# Antibody edits at the surface of a putative Synechococcus thymidylate synthase

Target, a putative thymidylate synthase from an unclassified Synechococcus (possibly a single domain): MLQREITLHQRSEAETLLMDFTRAQMTRHYWGEFAGSLQDLGLSAGPQLVATVEGDAVRTRLWIQPHHGTEAYLAEVERWGGRLRMRHCRGERDGVGLVHEDSCPDGWQRIHLN

Starting antibody Fv, heavy and light variable domains: VH: QVQLVQSGAEVKKPGASVKLSCKASGYTFTNETVNWVRQAPGQGLEWIGRIIPNLGLTSYAQKFQGRATLTADESTSTAYMELSSLRSEDTAVYFCARAVFGGGGKVMEYWGQGTLVTVSS VL: DIQMTQSPSSLSASVGDRVTITCRASQSVREDLNWYQQKPGKAPKLLIYAASYLYSGVPSRFSGSGSGTDFTLTISSLQPEDFATYYCQQTLSEPYTFGQGTKVEIK

In silico complex, binder last:
């Protein structure tokens, strides 16, 4: 299998999981609190991805690292000012700088998934 | 019960390196962020950096960039911090801390007991 | 880096007193602020997260308030076991900086 084809497939899977996570967490929070795991959301990372959920009562994050390549992904959902805010980020896993609650990590870019 | 057990006290000379360990027990070592914080004698708390163990993703306060190295070994449920080019002002108690509550990477819910590192000539 | 300044540096109070400790950030940290208690020779213990959320198992006499740059930890009725040093920490942006600490002594 070509290197490029594997990378594009993993990116597509990661982006789908970011979107599904964000939607599920926003729905979950409307009825209660953020979930602490993908399993609690009825989601799972496929065999191509490593994923970690972090958070507390006011914020949740999903980190995704595909097994192949150098990319990494982040979804964040937070309650701030009485509203839910969300973002999706993509970057190089070895280029992660400082993490911020109000933007993507240093050196990463915000991506827009619809 | 969640416990973080840190390695024992170290005495080092200036210019040496030290590698400290922080082993999780009472639960499976997870993907939650491990933070490292130090406290010099009679002083306050200073954040050094953090690692997301299963991803190997690290960040460091600028003061420690290039001298501190954070690693983790999932198979032994152990996080490590190595600090190089030690100076007398690096004398401190070094803590590891992590969140298990809701998976929050920035809320330091559980703390290790601390490791004293003494740097003297 | 975001600087956190606590006041007072130390205080003495009697059992039953209301105690307030303030923490000021050099720029807005929104509500991303934690409070910790540390007793001599021990690791810090989490009291409050996200400015005002009381951590599980922490006595209800502890409360936190504030947003933006100005935050307060309040102990409504000081108890003998509250002798300790208290630290605020901002968690909006890494590095997650701490205040310099406030030592509370019981008369």
């Amino acid at each position: 299998m070509l290197q490029r084809e594997i990378t594009l497939h993993q990116r597509s899977e990661a982006e789908t999981l970011l979107m599904d996570f964000t939607r599920a967490q926003m729905t979950r929070h409307y009825w209660g609190e953020f979930a602490g795991s993908l399993q609690d959301l009825g989601l799972s990372a496929g065999p191509q991805l490593v994923a970690t959920v972090e958070g507390d009562a006011v914020r949740t994050r999903l980190w995704i690292q595909p097994h192949h390549g150098t990319e990494a992904y982040l979804a964040e959902v937070e309650r701030w000012g009485g509203r839910l805010r969300m973002r999706h980020c993509r970057g190089e896993r070895d280029g992660v700088g400082l993490v911020h609650e109000d933007s993507c990590p240093d050196g990463w870019q915000r991506i827009h998934l619809n | 019960q969640v416990q973080l057990v840190q390695s024992g006290a170290e005495v080092k000379k200036p210019g040496a390196s030290v590698k400290l360990s922080c082993k999780a027990s009472g639960y499976t070592f997870t993907n939650e962020t491990v933070n490292w914080v130090r406290q010099a004698p009679g002083q306050g708390l200073e954040w050094i950096g953090r690692i997301i163990p299963n991803l190997g993703l690290t960040s460091y306060a600028q003061k420690f960039q290039g001298r501190a190295t954070l690693t983790a070994d999932e198979s032994t449920s152990t996080a490590y911090m190595e600090l190089s080019s030690l100076r007398s002002e690096d004398t401190a108690v070094y803590f590891c801390a992590r969140a298990v509550f809701g998976g929050g990477g920035k809320v330091m819910e559980y703390w290790g007991q601390g490791t004293l590192v003494t740097v003297s000539s | 880096d975001i600087q956190m300044t606590q006041s007072p540096s130390s205080l003495s109070a009697s059992v039953g007193d209301r105690v307030t400790i303030t923490c000021r950030a050099s720029q807005s940290v929104r509500e991303d602020l934690n409070w910790y208690q540390q007793k001599p020779g021990k690791a810090p213990k989490l009291l409050i997260y996200a400015a005002s959320y009381l951590y599980s198992g922490v006595p209800s006499r502890f409360s936190g308030s504030g947003s933006g740059t100005d935050f307060t930890l309040t102990i409504s009725s000081l108890q003998p076991e509250d002798f300790a040093t208290y630290y605020c920490q901002q968690t909006l942006s890494e590095p997650y900086t701490f205040g310099q600490g406030t030592k509370v002594e019981i008369k």

The site consists mainly of the target's strands from V50 to R85 and its loop around L98 to E101. The heavy chain initially meets T52 to G55 and the hydrophobic side chains of V50 and W63, while the light chain reaches D56 to V58, E78, W80 and the loop. Residues labelled heavy or light belong to the antibody and all others to the target; numbering runs sequentially along each chain rather than following an antibody scheme. All structures and binding effects here are computed, and none is measured in a laboratory.

## Contacts around target E54, D56 and E101

Light Y to V at position 49 and light L to T at position 92, when placed in the starting design, shift predicted binding very unfavorably. Light Y49, a framework residue, lies against D56 and A57, and light L92 in CDR-L3 rests on E101 and shares a backbone hydrogen bond with it. Both replacements are smaller and β-branched, but the variant has no reliable modelled structure, and neither edit can be blamed alone.

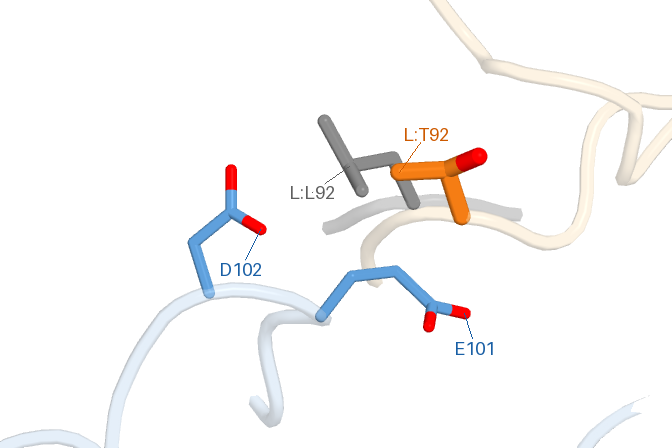
Light L to T at position 92 beside target E101 and D102, with the old side chain gray, the new one orange and target residues blue. In every panel, a dashed line is a polar contact in that particular model; the text follows the consensus of the predictions, so the two can differ.

Assuming the binder acquires heavy K to A at position 106, the complex is expected to be much less stable. This CDR-H3 lysine forms a salt bridge with E101 and lies against the like-charged R59. Alanine can do neither, but the variant's placement is too uncertain to show whether those contacts account for the drop.

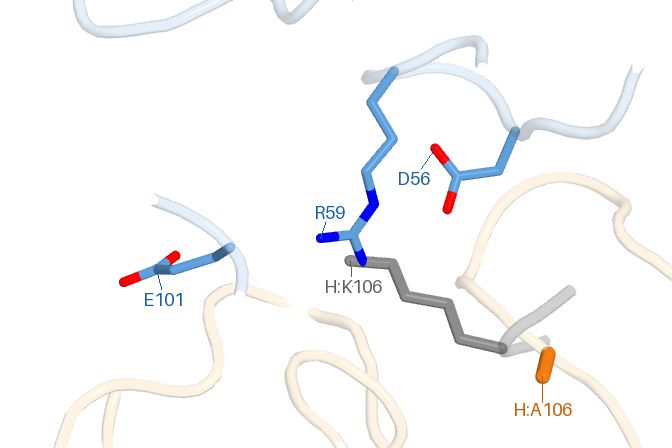
Heavy K to A at position 106, with target D56, R59 and E101.

The variant with heavy T to V at position 33 and light S to D at position 52 probably binds far less strongly. Heavy T33 in CDR-H1 hydrogen-bonds to E54, which valine's side chain cannot do. Light S52 in CDR-L2 has no consistent contact, and aspartate adds a negative charge there. With no dependable structure, either edit could be responsible.

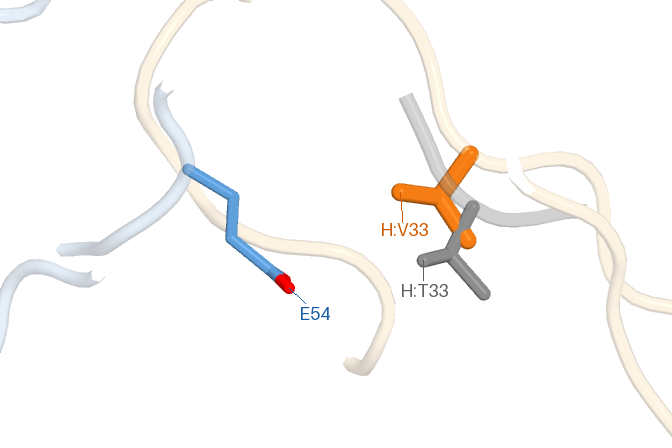
Heavy T to V at position 33, with target E54.

## The heavy-chain loops and light CDR-L1

The predicted effect of heavy N to I at position 54, judged against the best design so far, is roughly neutral. In CDR-H2, a hydrogen bond to T52 gives way to nonpolar contact with V50 and T52. Heavy N31 gains a backbone hydrogen bond to T52, while heavy G103 loses its bond to G55. These exchanges appear to cancel, and the edit is not kept.

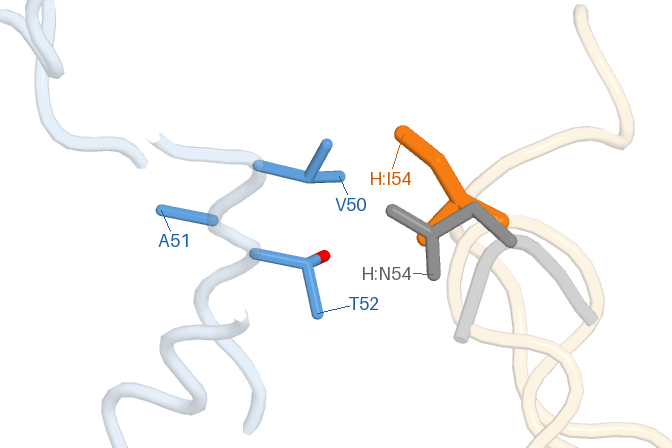
Heavy N to I at position 54, with target V50, A51 and T52.

Light V to I at position 29 leaves modelled binding about where it was. Neither residue at this CDR-L1 position engages the target consistently, so the added carbon presumably has little to act on. Valine stays.

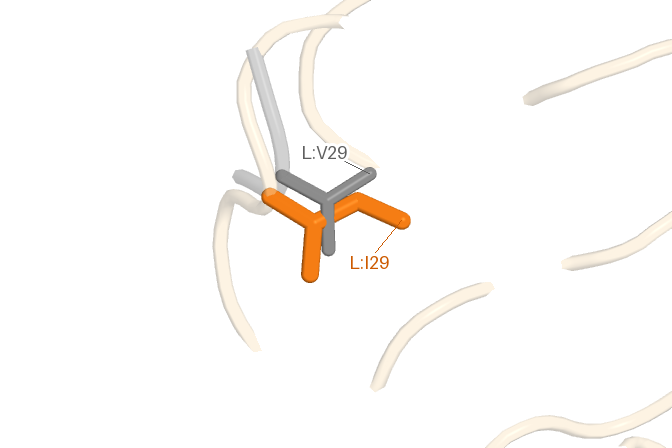
Light V to I at position 29, with no target residue near enough to be drawn.

With heavy N to Y at position 31, the complex is predicted to be less stable. Heavy N31 in CDR-H1 only grazes T52. An aromatic ring may be too bulky here, although the model cannot place this variant well enough to say.

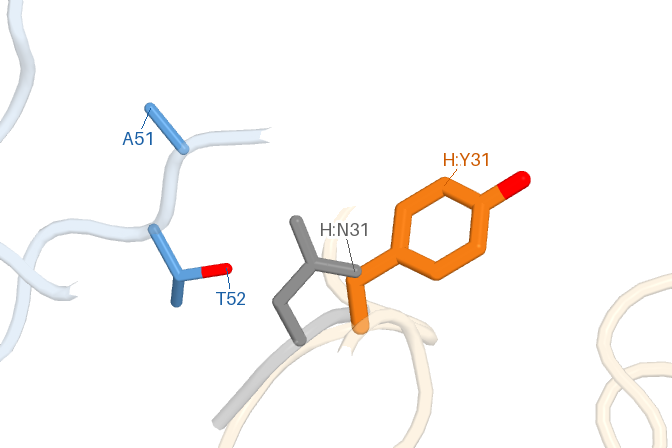
Heavy N to Y at position 31, with target A51 and T52.

The variant with heavy K to G at position 106 probably binds about as strongly as the starting design, which remains the best so far. The lysine's contacts disappear, as do the backbone bonds from heavy G102 and G104 to G55, but light D32 gains a salt bridge with R59. Because glycine is tolerated, loss of the bridge to E101 cannot by itself explain the alanine result. Glycine may allow a loop shape that alanine does not.

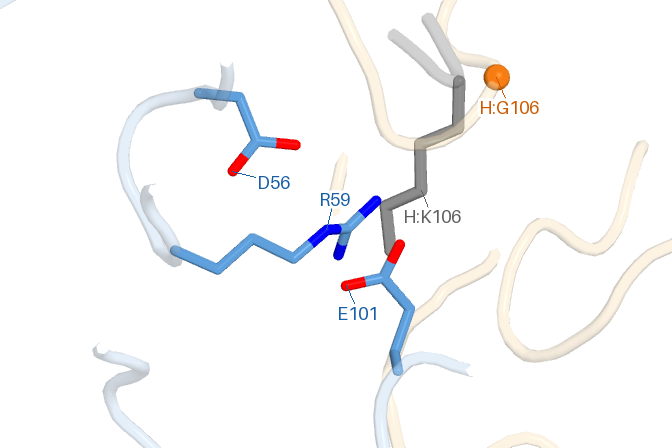
Heavy K to G at position 106, with target D56, R59 and E101.

## The light-chain face

The computed effect of light R to K at position 30 together with light D to Y at position 32 is a large improvement, and both CDR-L1 edits are carried forward. Light K30 keeps arginine's salt bridge to E78, its contact with W80 and its proximity to the like-charged R85, and adds a bridge to E101. Light D32 only brushes the similarly acidic E101, whereas tyrosine lies against V58 and R59 and hydrogen-bonds to E78.

The antibody also shifts on the target. Heavy G102 to G104 give up their backbone bonds to G55, heavy F101 reaches F34 and A35, and the heavy L55 backbone bonds to Q65. Exchanging an acid for a hydrogen-bonding ring plausibly suits a patch that mixes acidic and nonpolar groups, but the gain belongs to the pair of edits.

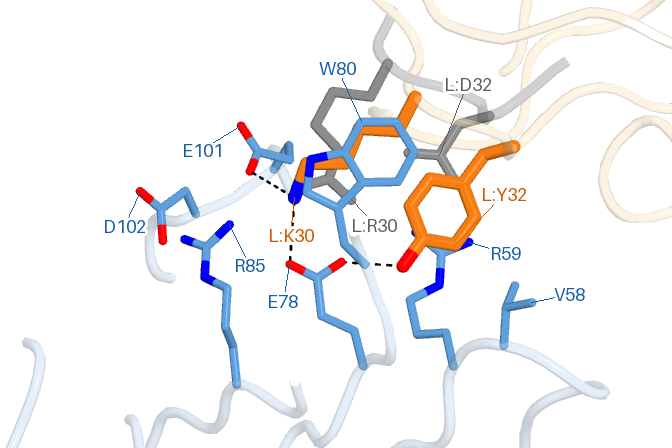
Light R to K at position 30 and D to Y at position 32, with target V58, R59, E78, W80, R85, E101 and D102.

Light Y to W at position 96, placed in this new best design, shifts predicted binding favorably and is retained. The CDR-L3 tyrosine hydrogen-bonds to R61, yet tryptophan makes no lasting target contact. Elsewhere, heavy N31 bonds to the V53 backbone, heavy W47 meets L98, and heavy T33 exchanges its hydrogen bond with E54 for packing. The benefit seems indirect, perhaps because the larger ring adjusts how the two chains sit together.

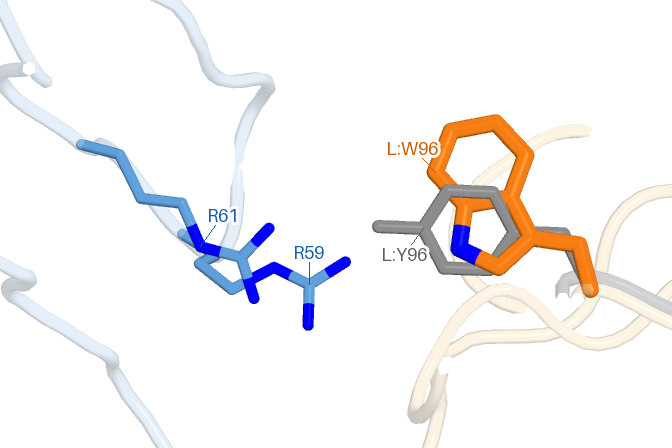
Light Y to W at position 96, with target R59 and R61.

Assuming the binder then acquires light L to S at position 92, the complex is expected to be more stable, and this edit is also kept. At this stage the leucine rests on E101 and bonds to R59 through its backbone. Serine instead hydrogen-bonds to E101 through both backbone and side chain, while heavy L57 loses contact with A72. A small hydroxyl group likely suits the glutamate better than a hydrocarbon does. The earlier threonine came with another edit and in a different background, so it is not a direct comparison.

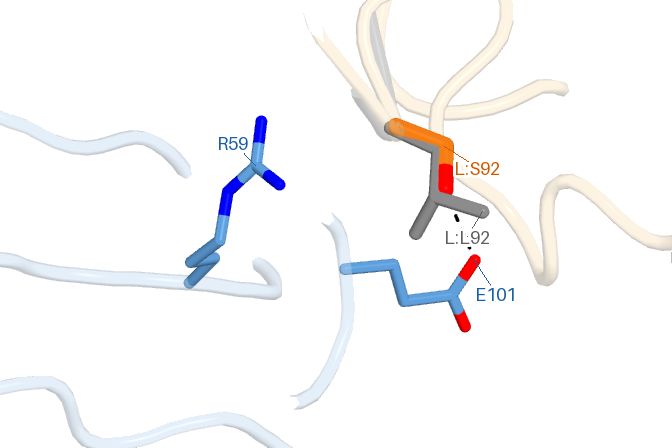
Light L to S at position 92, with target R59 and E101.

The variant with light Y to L at position 53 probably binds about as strongly as the best design so far, and is not adopted. The CDR-L2 tyrosine contacts A57 and hydrogen-bonds to R79, whereas leucine only skims A57. Heavy N31 also loses its bond to the G36 backbone and its packing against V53. The contacts do not explain why these losses cost so little.

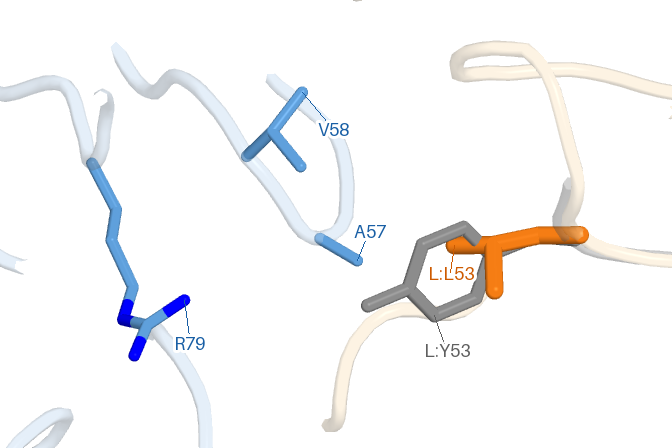
Light Y to L at position 53, with target A57, V58 and R79.

## CDR-H3, CDR-L3 and CDR-H2

The modelled effect of heavy G to F at position 105 is a large reduction in binding. This CDR-H3 glycine lightly touches E33 and F34, and phenylalanine gains only a glancing contact with D56. Heavy T33 recovers its hydrogen bond to E54, but heavy N31 loses its hold on G36 and V53. The loop may need glycine's small size or flexibility to seat the heavy chain.

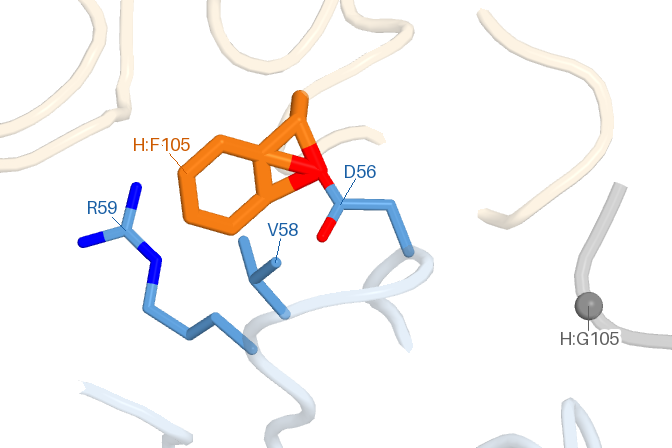
Heavy G to F at position 105, with the old binder laid onto the new pose beside target D56, V58 and R59.

Light S to K at position 93 and light E to I at position 94, placed in the best design so far, shift computed binding very unfavorably. In CDR-L3, light S93 lies against H100 and bonds to the E101 backbone, while light E94 contacts L98 and V99 and bonds to the V99 backbone through both main chain and side chain. A long cation and a branched hydrocarbon could disturb this close polar pairing, but no trustworthy structure emerges and their effects cannot be separated.

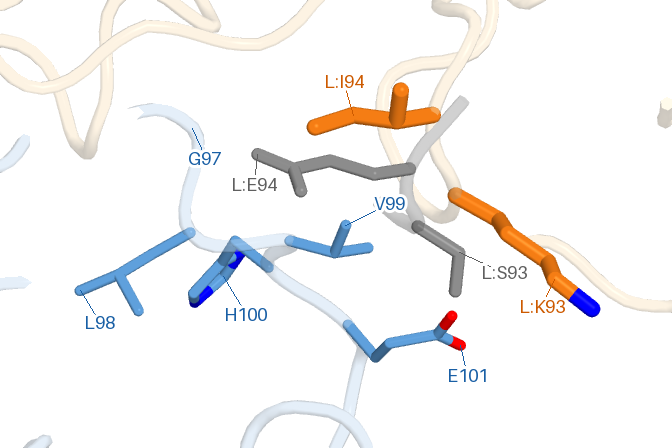
Light S to K at position 93 and E to I at position 94, with target G97 through E101.

With heavy N to Y at position 54 and heavy F to Y at position 101, the complex is predicted to be much less stable. Heavy N54 contacts V50 and bonds to T52 and the A51 backbone, whereas its replacement lies at V58 and R79. Heavy F101 nestles among F34 to G36 and E54 to D56, whereas heavy Y101 meets E54, R61 and the V99 backbone. Heavy N31 loses V53, and heavy L55 loses A51. Such different partners suggest that the antibody is displaced, though either tyrosine could be the cause.

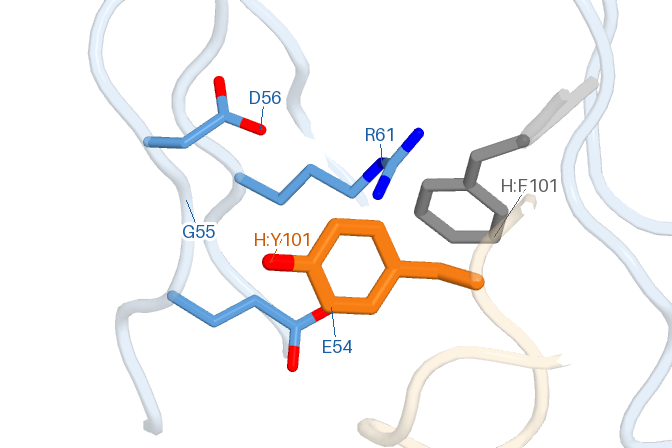
Heavy F to Y at position 101, with the old binder laid onto the new pose beside target E54, G55, D56 and R61.

## The interface as a whole

The best design overall carries light K30, Y32, S92 and W96 with an unchanged heavy chain. It is predicted to bind far better than the start, through a confidently modelled interface.

Final design: VH: QVQLVQSGAEVKKPGASVKLSCKASGYTFTNETVNWVRQAPGQGLEWIGRIIPNLGLTSYAQKFQGRATLTADESTSTAYMELSSLRSEDTAVYFCARAVFGGGGKVMEYWGQGTLVTVSS VL: DIQMTQSPSSLSASVGDRVTITCRASQSVKEYLNWYQQKPGKAPKLLIYAASYLYSGVPSRFSGSGSGTDFTLTISSLQPEDFATYYCQQTSSEPWTFGQGTKVEIK

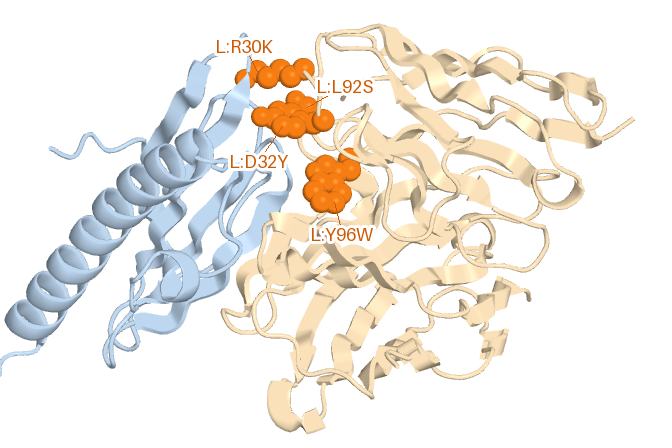
The final complex, with the target pale blue, the binder pale orange and side chains that differ from the start as orange spheres.

The predictions favor a light chain that answers the target's acidic residues with positive charge and hydroxyl groups. Light K30 bridges E78, E101 and D102, and its companion, light Y32, covers V58 and R59 while bonding to E78. They favor a small polar residue at light 92, retention of light S93 and E94 as a pair along the L98 to E101 loop, and tryptophan at light 96, apparently as indirect support.

On the heavy chain, the favored model sets the hydrophobic I52, L55 and L57 against W63, fits F101 between the F34 and E54 segments, and uses N31 and N54 for hydrogen bonds to the target backbone. Heavy 54 and 106 and light 29 and 53 each tolerate a substitution without predicted gain. The predictions argue against tyrosine at heavy 31, phenylalanine at heavy 105 and alanine at heavy 106. They also disfavor the tested pairs light V49 with light T92, heavy V33 with light D52, light K93 with light I94, and heavy Y54 with heavy Y101, without showing which member of each to avoid.